# Designing a small helical binder for an AbiGi family antitoxin

The target is a bacterial abortive infection antitoxin of the AbiGi family, possibly a single domain of it.

Target sequence: MLNHFTKKLSTLISILKDSSFRLSYCSEEFRDENEKIISHAAHPMVCFSEYNEKEIASKNITYGCYCISMKKDWAIKNKLNPVLYVEKNSHIALGLKTLLLRRKKTQKGSSFPRLAVMQIKCFTKHVKGYNSHFDEDNFDFKYENEWRYVPEKKDIGNYYISIDNSRYKQVLEKAKKI

Starting binder, 71 residues: MRRKRKRLRLEPKGDREKAERSVRGLRELKRIMKERLGDSEIGKEMERLINEAISLVREKIIELEFPPDFS

Modelled complex:
């Protein structure tokens, strides 16, 4: 089950009334092995955590205490992807650094290569880092078991995913800032 | 004389090792993202961009192994 958490009951009810999740701008950064920021931007997405009921009850939840649970086949049908958790000194982290730095040098006006790189960035996250919600260094983000929906550029102006009315509905909210 | 200094040279041992690790990382990233994005247009573009990066890093590795001869 993929769970979308909200802090307010009214947000949950709004999702259900509208049969749609709404995109929020989430700030993501990628750092190299020396903690130098390689990429830092806010990206529109809808975030979910893969937990069962027992896991929800026993774990700290960063995003709120109200949730909408979606079946995994709905997520696959709507092209949600799990987050790849990356150690800063790994081969994958070095590869991603190379890709991001090269894109900055070679990008010339076209938006399609930018969207391809943005998809990689939006589905990758460091394994550990600072979590401001708990004010904790070395927080293990892998514990969140995160899945994300990230729109393609052609969806600009309709930043949402419809959900199955038989169970859940989208929240009607603007891009969220903290 | 001689060598144009505009081109950034990699350090012999450390830079070569980082370049080799980067190629391994790009290959693994490509494998994972291809599985997730499959035949989509965005997935095909992503694969193209990763392959480009691999090719350029491999050219740098070759230059480090076989530096220009000037006898």
């Amino acid at each position: 089950m993929l769970n979308h958490f909200t802090k307010k009951l009214s947000t949950l009810i709004s999702i259900l009334k509208d049969s749609s999740f709404r995109l929020s701008y989430c700030s993501e950064e990628f750092r190299d092995e020396n903690e130098k920021i390689i990429s830092h931007a806010a990206h529109p997405m809808v975030c979910f955590s893969e937990y069962n009921e027992k896991e929800i009850a026993s774990k700290n939840i960063t995003y709120g205490c109200y949730c909408i649970s979606m079946k995994k086949d709905w997520a696959i049908k709507n092209k949600l992807n799990p987050v790849l958790y990356v150690e800063k000194n790994s081969h994958i982290a070095l590869g991603l650094k190379t890709l991001l730095l090269r894109r900055k040098k070679t990008q010339k006006g076209s938006s399609f290569p930018r969207l391809a790189v943005m998809q990689i960035k939006c589905f990758t996250k460091h394994v550990k880092g600072y979590n401001s919600h708990f004010d904790e260094d070395n927080f293990d983000f892998k514990y969140e078991n995160e899945w994300r929906y990230v729109p393609e550029k052609k969806d600009i102006g309709n930043y949402y995913i419809s959900i199955d009315n038989s169970r859940y509905k989208q929240v009607l909210e603007k891009a969220k800032k903290i | 004389m001689r060598r144009k200094r505009k081109r950034l040279r990699l350090e012999p041992k450390g830079d070569r090792e980082k370049a080799e690790r980067s190629v391994r990382g790009l290959r693994e990233l490509k494998r994972i993202m291809k599985e997730r994005l499959g035949d989509s247009e965005i997935g095909k573009e992503m694969e193209r961009l990763i392959n480009e990066a691999i090719s350029l890093v491999r050219e740098k590795i070759i230059e480090l192994e076989f530096p220009p001869d000037f006898s």

The site is largely helical. One stretch of the target presents His91, Ile92, Leu94, Gly95, Leu96, Thr98, Leu99 and Arg102, and another presents Phe112, Pro113, Leu115, Ala116, Val117, Gln119, Ile120 and Phe123. Asn81, Pro82 and Leu84 lie alongside. The binder addresses this mostly nonpolar surface with two helices.

All structures and outcomes here are computed predictions, untested by experiment. Each step mutates the current lead, the best design so far. Mutated residues always belong to the binder, and the partners they touch belong to the target.

## Step 1: Met33Leu, Ile42Leu, Met46Gln, Asp69Leu

We put leucine in place of Met33, Ile42 and Asp69, and glutamine in place of Met46. Both methionines rest on target Ile120, Ile42 meets Phe112, Leu115, Ala116 and Gln119, and Asp69 sits in a loop without a lasting partner.

The predicted effect is that binding gets much weaker, and no reliable complex emerges. Changing both partners of Ile120 at once may be costly, but no single mutation can be blamed.

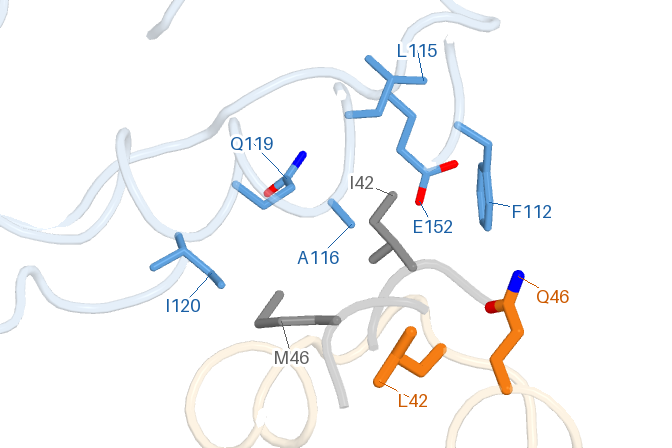
Leu42 and Gln46 laid onto the earlier pose near target Ala116, Gln119 and Ile120, with old side chains gray, new ones orange and target residues blue. Dashes in these pictures mark polar contacts in a single prediction; only those that persist from model to model count as bonds in the text.

## Step 2: Gly14Glu, Arg24Thr

The first helix receives glutamate in place of Gly14, which has no steady partner, and threonine in place of Arg24, which leans on target His91.

This pair tends to improve predicted binding and becomes the current lead. Thr24 still touches His91 and Glu14 gains no partner, so the contacts leave the improvement unexplained. Replacing a flexible glycine may steady the helix.

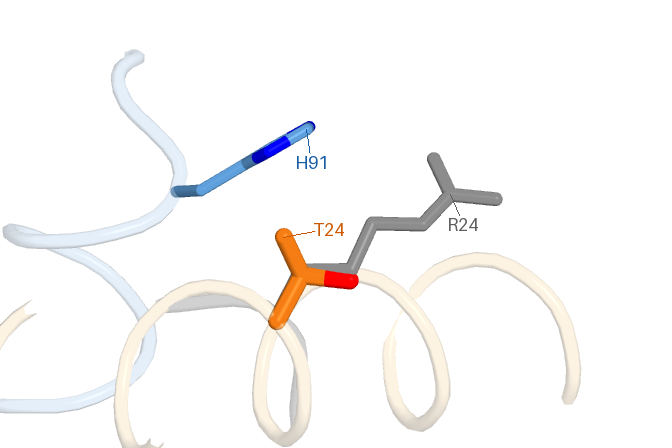
Threonine in place of Arg24, beside target His91.

## Step 3: Lys18His, Leu26Gln, Leu29Asn, Arg36Ile

Next come histidine in place of Lys18, glutamine in place of Leu26, asparagine in place of Leu29 and isoleucine in place of Arg36. Lys18 forms a salt bridge with target Glu33. The leucines cover Gly95, Leu96 and Ile120, and Arg36 hydrogen-bonds to the Pro82 backbone.

This form is predicted to perform far worse than the current lead, with no dependable pose. Polar amides probably suit the greasy surface poorly, and two polar interactions are also put at risk.

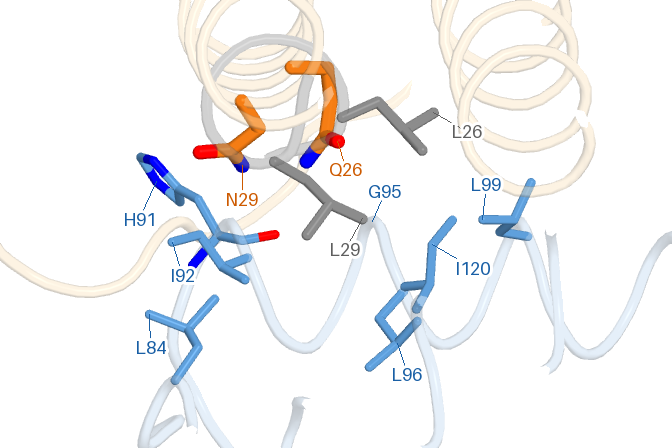
Gln26 and Asn29 laid onto the earlier pose near target Gly95, Leu96 and Ile120.

## Step 4: Leu37Phe, Ile42Leu, Glu45Asp, Leu49Ile

Here we have phenylalanine in place of Leu37, leucine in place of Ile42, aspartate in place of Glu45 and isoleucine in place of Leu49. Leu37 grazes target Asn81, Ile42 meets Leu115 and Gln119, Glu45 touches Pro113 and Ala116, and Leu49 touches Pro113.

Binding is expected to get stronger, and all four mutations carry forward. Phe37 reaches Phe123, Leu42 adds Ala116 and Glu152, and Ile49 adds Phe112 and Val117, while Asp45 keeps only Pro113. The binder's Leu26 also gains Leu99. Broader nonpolar packing is the likely reason, and Leu42, present in step 1, is evidently tolerable in this company.

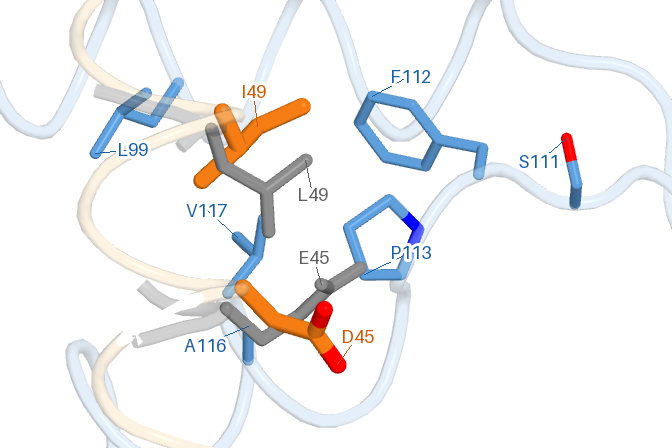
Ile49 and Asp45 near target Phe112, Pro113, Ala116 and Val117.

## Step 5: Leu8Phe, Arg21Tyr, Glu28Lys, Arg48Glu

Consider phenylalanine in place of Leu8, tyrosine in place of Arg21, lysine in place of Glu28 and glutamate in place of Arg48. Leu8 has no regular partner. Arg21 lies on target His91 and Leu94 and hydrogen-bonds to the Asn89 backbone, Glu28 touches Ile92, and Arg48 touches Pro113.

The set sharply worsens predicted binding, leaving the placement uncertain. Two charge reversals and a rigid ring at position 21 are all plausible causes.

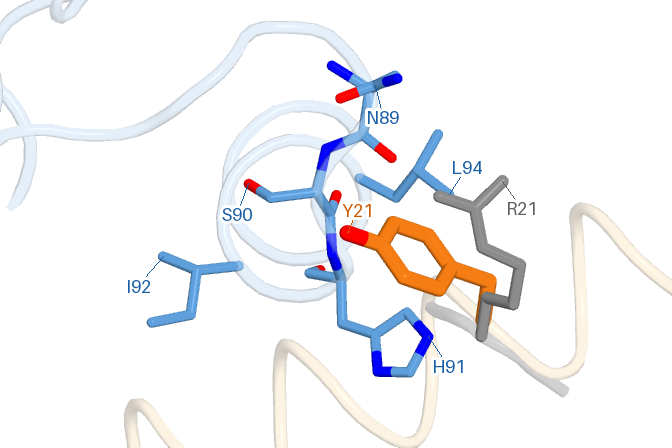
Tyr21 laid onto the earlier pose near target Asn89, His91 and Leu94.

## Step 6: Leu8Lys, Ser22Leu, Ile50Phe, Val57Arg

This step uses lysine in place of Leu8, leucine in place of Ser22, phenylalanine in place of Ile50 and arginine in place of Val57. Ser22 sits against target Leu94 and hydrogen-bonds to Thr98, which Val57 just brushes. Ile50 rests on Leu99.

The modelled variant falls far below the current lead and finds no convincing pose. Leucine cannot supply serine's side-chain hydrogen bond, and the added bulk may crowd the interface.

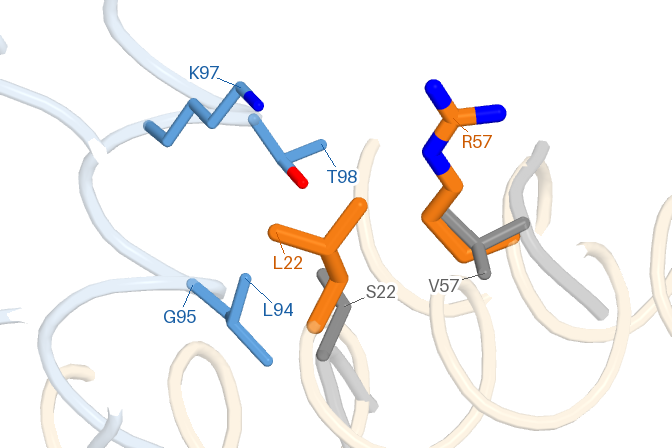
Leu22 and Arg57 laid onto the earlier pose near target Leu94, Lys97 and Thr98.

## Step 7: Arg21Ile, Glu28Lys, Leu29Phe, Leu56Ala

We try isoleucine in place of Arg21, lysine in place of Glu28, phenylalanine in place of Leu29 and alanine in place of Leu56. The original residues touch target Asn89, His91 and Leu94 from position 21, and Ile92, Ile120 and Arg102 from the other three, respectively.

The predicted result is that binding gets much weaker, without a trustworthy complex. As in step 5, position 21 loses its positive charge while position 28 gains one, so those effects cannot be separated.

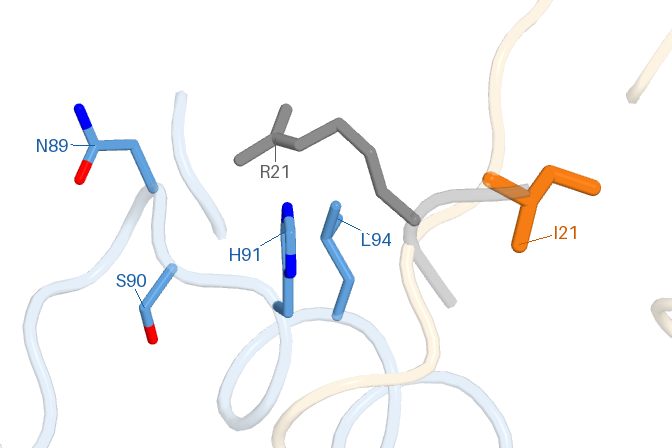
Ile21 laid onto the earlier pose near target Asn89, His91 and Leu94.

## Step 8: Arg21Glu, Ser22Glu, Gly25Ala, Asp45Glu

Now glutamate stands in place of Arg21, Ser22 and Asp45, and alanine in place of Gly25. Arg21 and Ser22 hydrogen-bond to target Asn89 and Thr98. Gly25 skims His91, Ile92 and Gly95, and Asp45 touches Pro113.

These mutations tend to worsen modelled binding greatly. Glu22 gains a salt bridge to Arg102, Ala25 meets His91 and Leu94, and Glu45 moves to Phe112. However, both hydrogen bonds disappear, along with the bridge from binder Lys18 to target Glu33. The first helix probably shifts, so a new salt bridge need not mean a better fit.

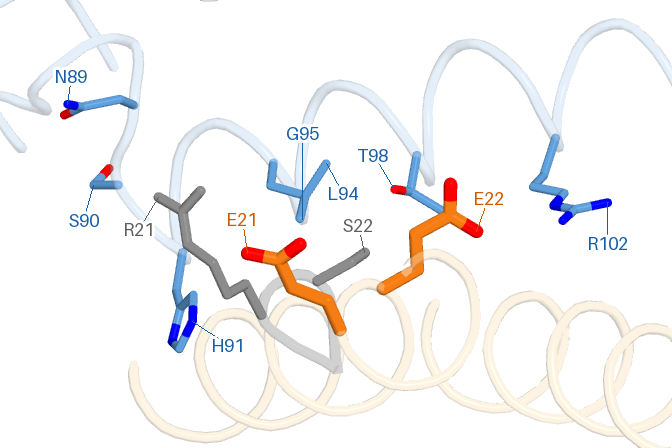
Glu21 and Glu22 near target Leu94, Thr98 and Arg102.

## Step 9: Arg21Phe, Gly25Leu, Leu26His, Glu52Lys

The mutations are phenylalanine in place of Arg21, leucine in place of Gly25, histidine in place of Leu26 and lysine in place of Glu52. Arg21 and Gly25 flank target His91, Leu26 covers Gly95, Thr98 and Leu99, and Glu52 lies at the edge of Arg102.

The predicted performance is far below the current lead's, and no pose is secure. Position 25 may lack room for leucine, and Lys52 would put like charges together.

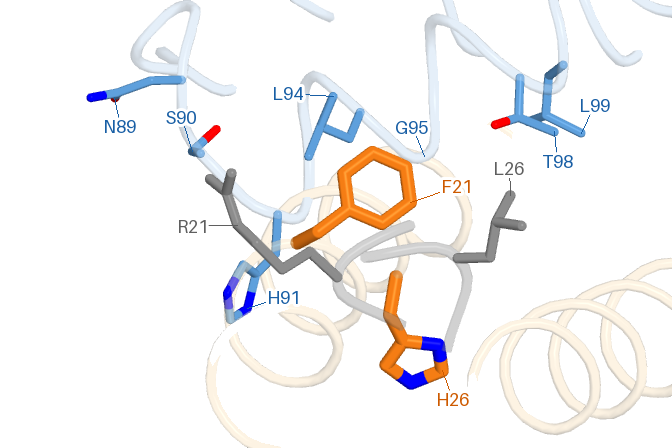
Phe21 and His26 laid onto the earlier pose near target His91, Leu94, Thr98 and Leu99.

## Step 10: Arg21Lys, Arg36Trp, Asp45Glu, Met46Gln

We introduce lysine in place of Arg21, tryptophan in place of Arg36, glutamate in place of Asp45 and glutamine in place of Met46. Arg21 and Arg36 hydrogen-bond to the target backbone at Asn89 and Pro82. Asp45 touches Pro113, and Met46 meets Ala116, Gln119 and Ile120.

Predicted binding gets stronger, making this the current lead. Both arginine hydrogen bonds go, but Lys21 retains His91 and Leu94, and Trp36 spreads over Asn81, Pro82, Leu84 and Phe123. Glu45 spans Phe112, Pro113 and Ala116. Gln46 stays against Ile120 and hydrogen-bonds to the Ala116 backbone.

The wider packing and new bond plausibly outweigh the losses. Gln46 and Glu45 each appeared earlier in a rejected set, showing how little a group's fate says about one member.

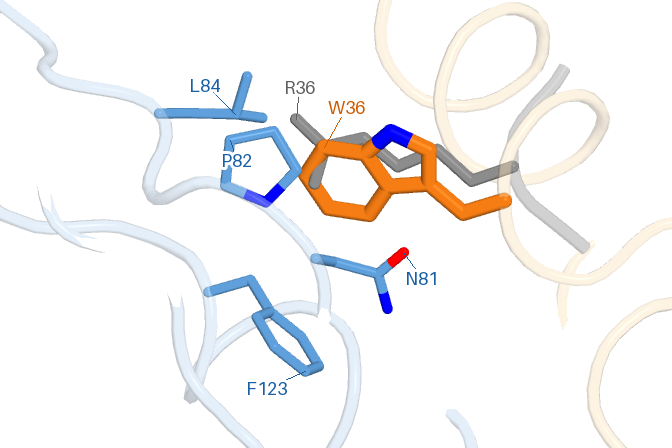
Tryptophan in place of Arg36, with target Asn81, Pro82, Leu84 and Phe123.

## Step 11: Leu29Phe, Glu41Ala, Gln46Tyr, Ile50Ala

Take phenylalanine in place of Leu29, alanine in place of Glu41 and Ile50, and tyrosine in place of Gln46. Leu29 lies on target Ile92 and Leu96, Glu41 grazes Phe112, Gln46 bonds to Ala116, and Ile50 covers Leu99.

The combination badly worsens computed binding and yields no reliable arrangement. Two new rings may overfill the interface, while Ala50 could leave a gap.

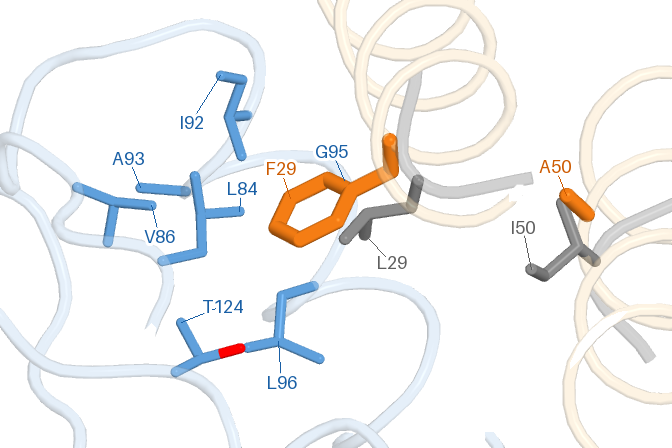
Phe29 and Ala50, with target Leu84, Ile92 and Leu96 among the residues drawn.

## Step 12: Leu26Met, Ile50Glu

This pair puts methionine in place of Leu26 and glutamate in place of Ile50. Both original residues touch target Leu99, and Leu26 also covers Gly95 and Thr98.

The variant is predicted to do far worse than the current lead, with no settled pose. A charge against Leu99 is the obvious suspect, although the milder methionine mutation is not cleared.

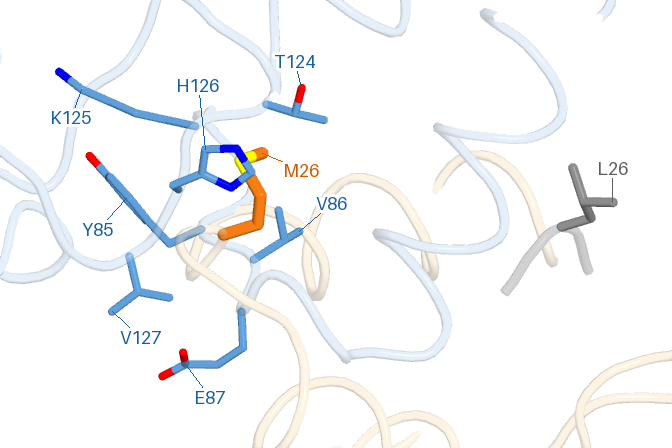
Met26 laid onto the earlier pose, with target Tyr85, Val86, Thr124 and His126 drawn.

## Step 13: Leu29Tyr, Trp36Phe, Glu41Lys, Ile49Val

Here tyrosine goes in place of Leu29, phenylalanine in place of Trp36, lysine in place of Glu41 and valine in place of Ile49. Leu29 meets target Ile92 and Leu96, Trp36 covers the Pro82 patch, Glu41 brushes Phe112, and Ile49 touches Pro113 and Val117.

Predicted binding becomes much weaker, and the binder cannot be placed with confidence. Smaller side chains at 36 and 49 may surrender packing, while tyrosine may fit poorly at 29.

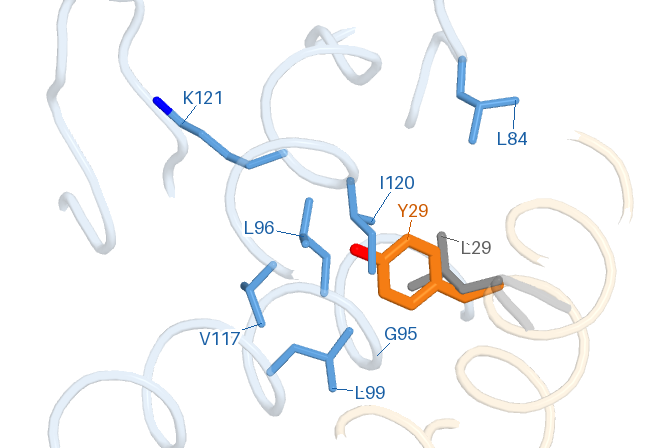
Tyr29 laid onto the earlier pose near target Leu96, Leu99 and Ile120.

## Step 14: Leu29Met, Ile32Phe, Glu41Gln, Ala53Val

Consider methionine in place of Leu29, phenylalanine in place of Ile32, glutamine in place of Glu41 and valine in place of Ala53. Leu29 rests on target Ile92 and Leu96, and Ile32 on Leu84. Glu41 barely reaches Phe112, and Ala53 skims Thr98, Leu99 and Arg102.

Predicted binding worsens steeply, again without a credible pose. The three interface replacements at 29, 32 and 53 are all nonpolar, which suggests that shape matters as well as greasiness.

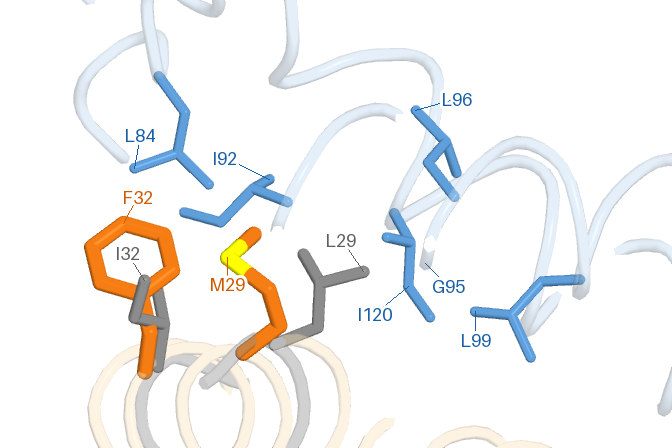
Met29 and Phe32 laid onto the earlier pose near target Leu84, Ile92 and Leu96.

## Step 15: Leu42Val, Glu45Tyr

The second helix takes valine in place of Leu42 and tyrosine in place of Glu45. Both original residues touch target Phe112 and Ala116. Leu42 also reaches Leu115, Gln119 and Glu152, and Glu45 reaches Pro113.

This form is modelled to perform worse than the current lead. Val42 keeps only Phe112 and Gln119, and Tyr45 only Phe112. Valine is probably too short, and the ring apparently cannot follow glutamate's path.

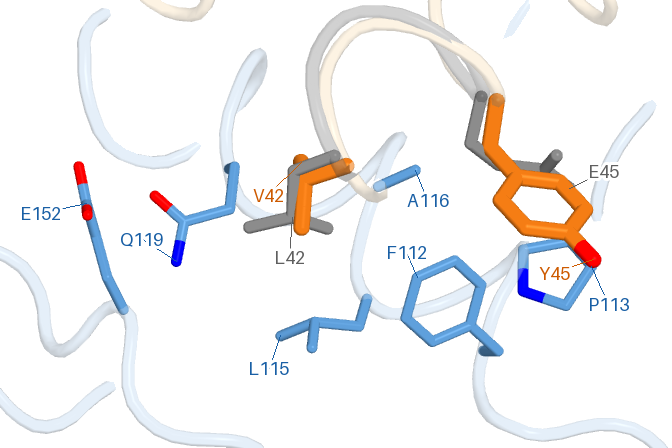
Val42 and Tyr45 near target Phe112, Pro113, Ala116 and Gln119.

## Step 16: Gly25Gln, Glu28Trp, Ile32Leu, Glu45Val

We put glutamine in place of Gly25, tryptophan in place of Glu28, leucine in place of Ile32 and valine in place of Glu45. Gly25 skims the target helix around Ile92, which Glu28 touches. Ile32 meets Leu84, and Glu45 spans Phe112, Pro113 and Ala116.

Binding is expected to get far weaker, and no firm pose is found. Extra bulk at 25 and 28 may push the helices apart, consistent with the other enlargements of Gly25.

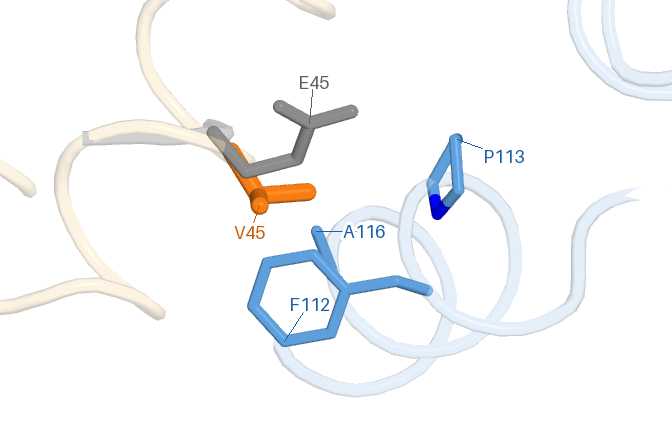
Val45 laid onto the earlier pose near target Phe112, Pro113 and Ala116.

## Step 17: Thr24Arg, Ile49Leu

Two starting residues return: arginine in place of Thr24, which touches target His91, and leucine in place of Ile49, which touches Pro113 and Val117.

The pair tends to leave predicted binding alone, so the current lead stays. Arg24 holds His91 and Leu49 loses Val117, while the binder's Lys21 gains Ser90 and a hydrogen bond to the Asn89 backbone. Either these positions are tolerant or the effects cancel.

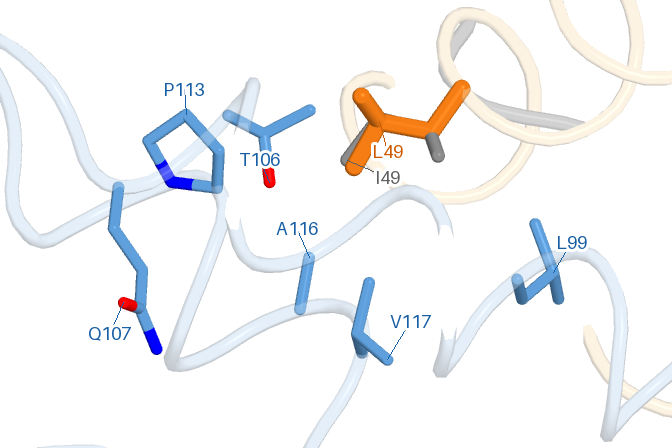
Leucine in place of Ile49, near target Pro113 and Val117.

## Step 18: Ile32Val, Glu41Met, Leu42Ile, Glu52Asp

This set has valine in place of Ile32, methionine in place of Glu41, isoleucine in place of Leu42 and aspartate in place of Glu52. Ile32 rests on target Leu84, Glu41 grazes Phe112, Leu42 stretches from Phe112 to Glu152, and Glu52 forms a salt bridge with Arg102.

The variant is predicted to perform worse than the current lead. Val32 scarcely reaches Leu84, Met41 adds nothing, Ile42 keeps only Leu115 and Gln119, and Asp52 loses the bridge. Reduced reach is the likely common cause.

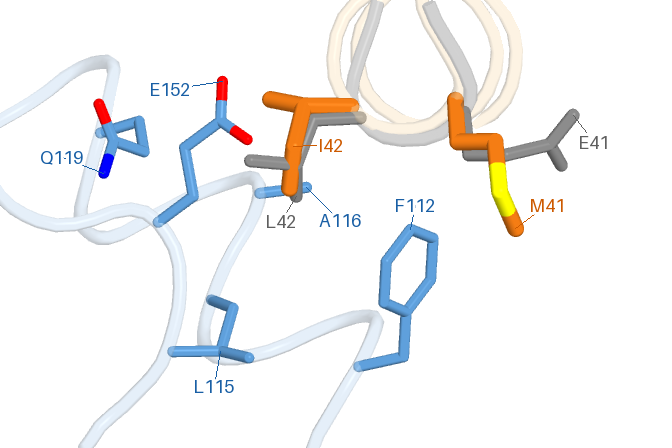
Ile42 and Met41 near target Phe112, Leu115 and Gln119.

## The final design

The best design overall comes from step 10: MRRKRKRLRLEPKEDREKAEKSVTGLRELKRIMKEWFGDSELGKEQERIINEAISLVREKIIELEFPPDFS

It differs from the start at Glu14, Lys21, Thr24, Trp36, Phe37, Leu42, Gln46 and Ile49. Its predicted binding is far better than the starting binder's, and its interface is modelled with confidence.

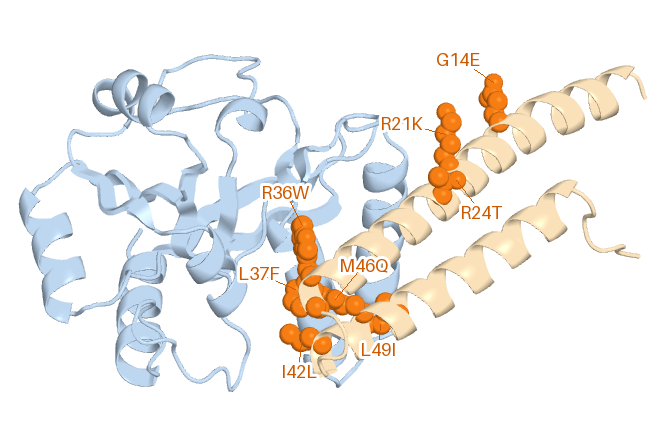
The final complex, with the target pale blue, the binder pale orange and side chains that differ from the start as orange spheres.

## What this target wants from a binder

The predictions favor a closely fitted aliphatic center: binder Leu26 and Ile50 on target Leu99, Leu29 on Ile92 and Leu96, Ile32 on Leu84, and Met33 on Ile120. Every set that altered these fared worse, although none tested one position alone.

Beside that center, they favor large aromatics at binder positions 36 and 37, with tryptophan covering target Pro82, Leu84 and Phe123. On the second helix they favor leucine at 42, isoleucine or leucine at 49, glutamate at 45 along target Pro113, and glutamine at 46 bonding to the Ala116 backbone.

At the rim, the favored design pairs binder Lys18 with target Glu33, Ser22 with Thr98, and Glu52 with Arg102. It keeps a long, positive side chain at 21, while 24 appears to accept threonine or arginine.

The predictions argue against enlarging binder Gly25 or Ser22, putting rings or polar groups into the aliphatic center, reversing charges at 28 or 52, and shortening the reach of positions 32, 42 and 52.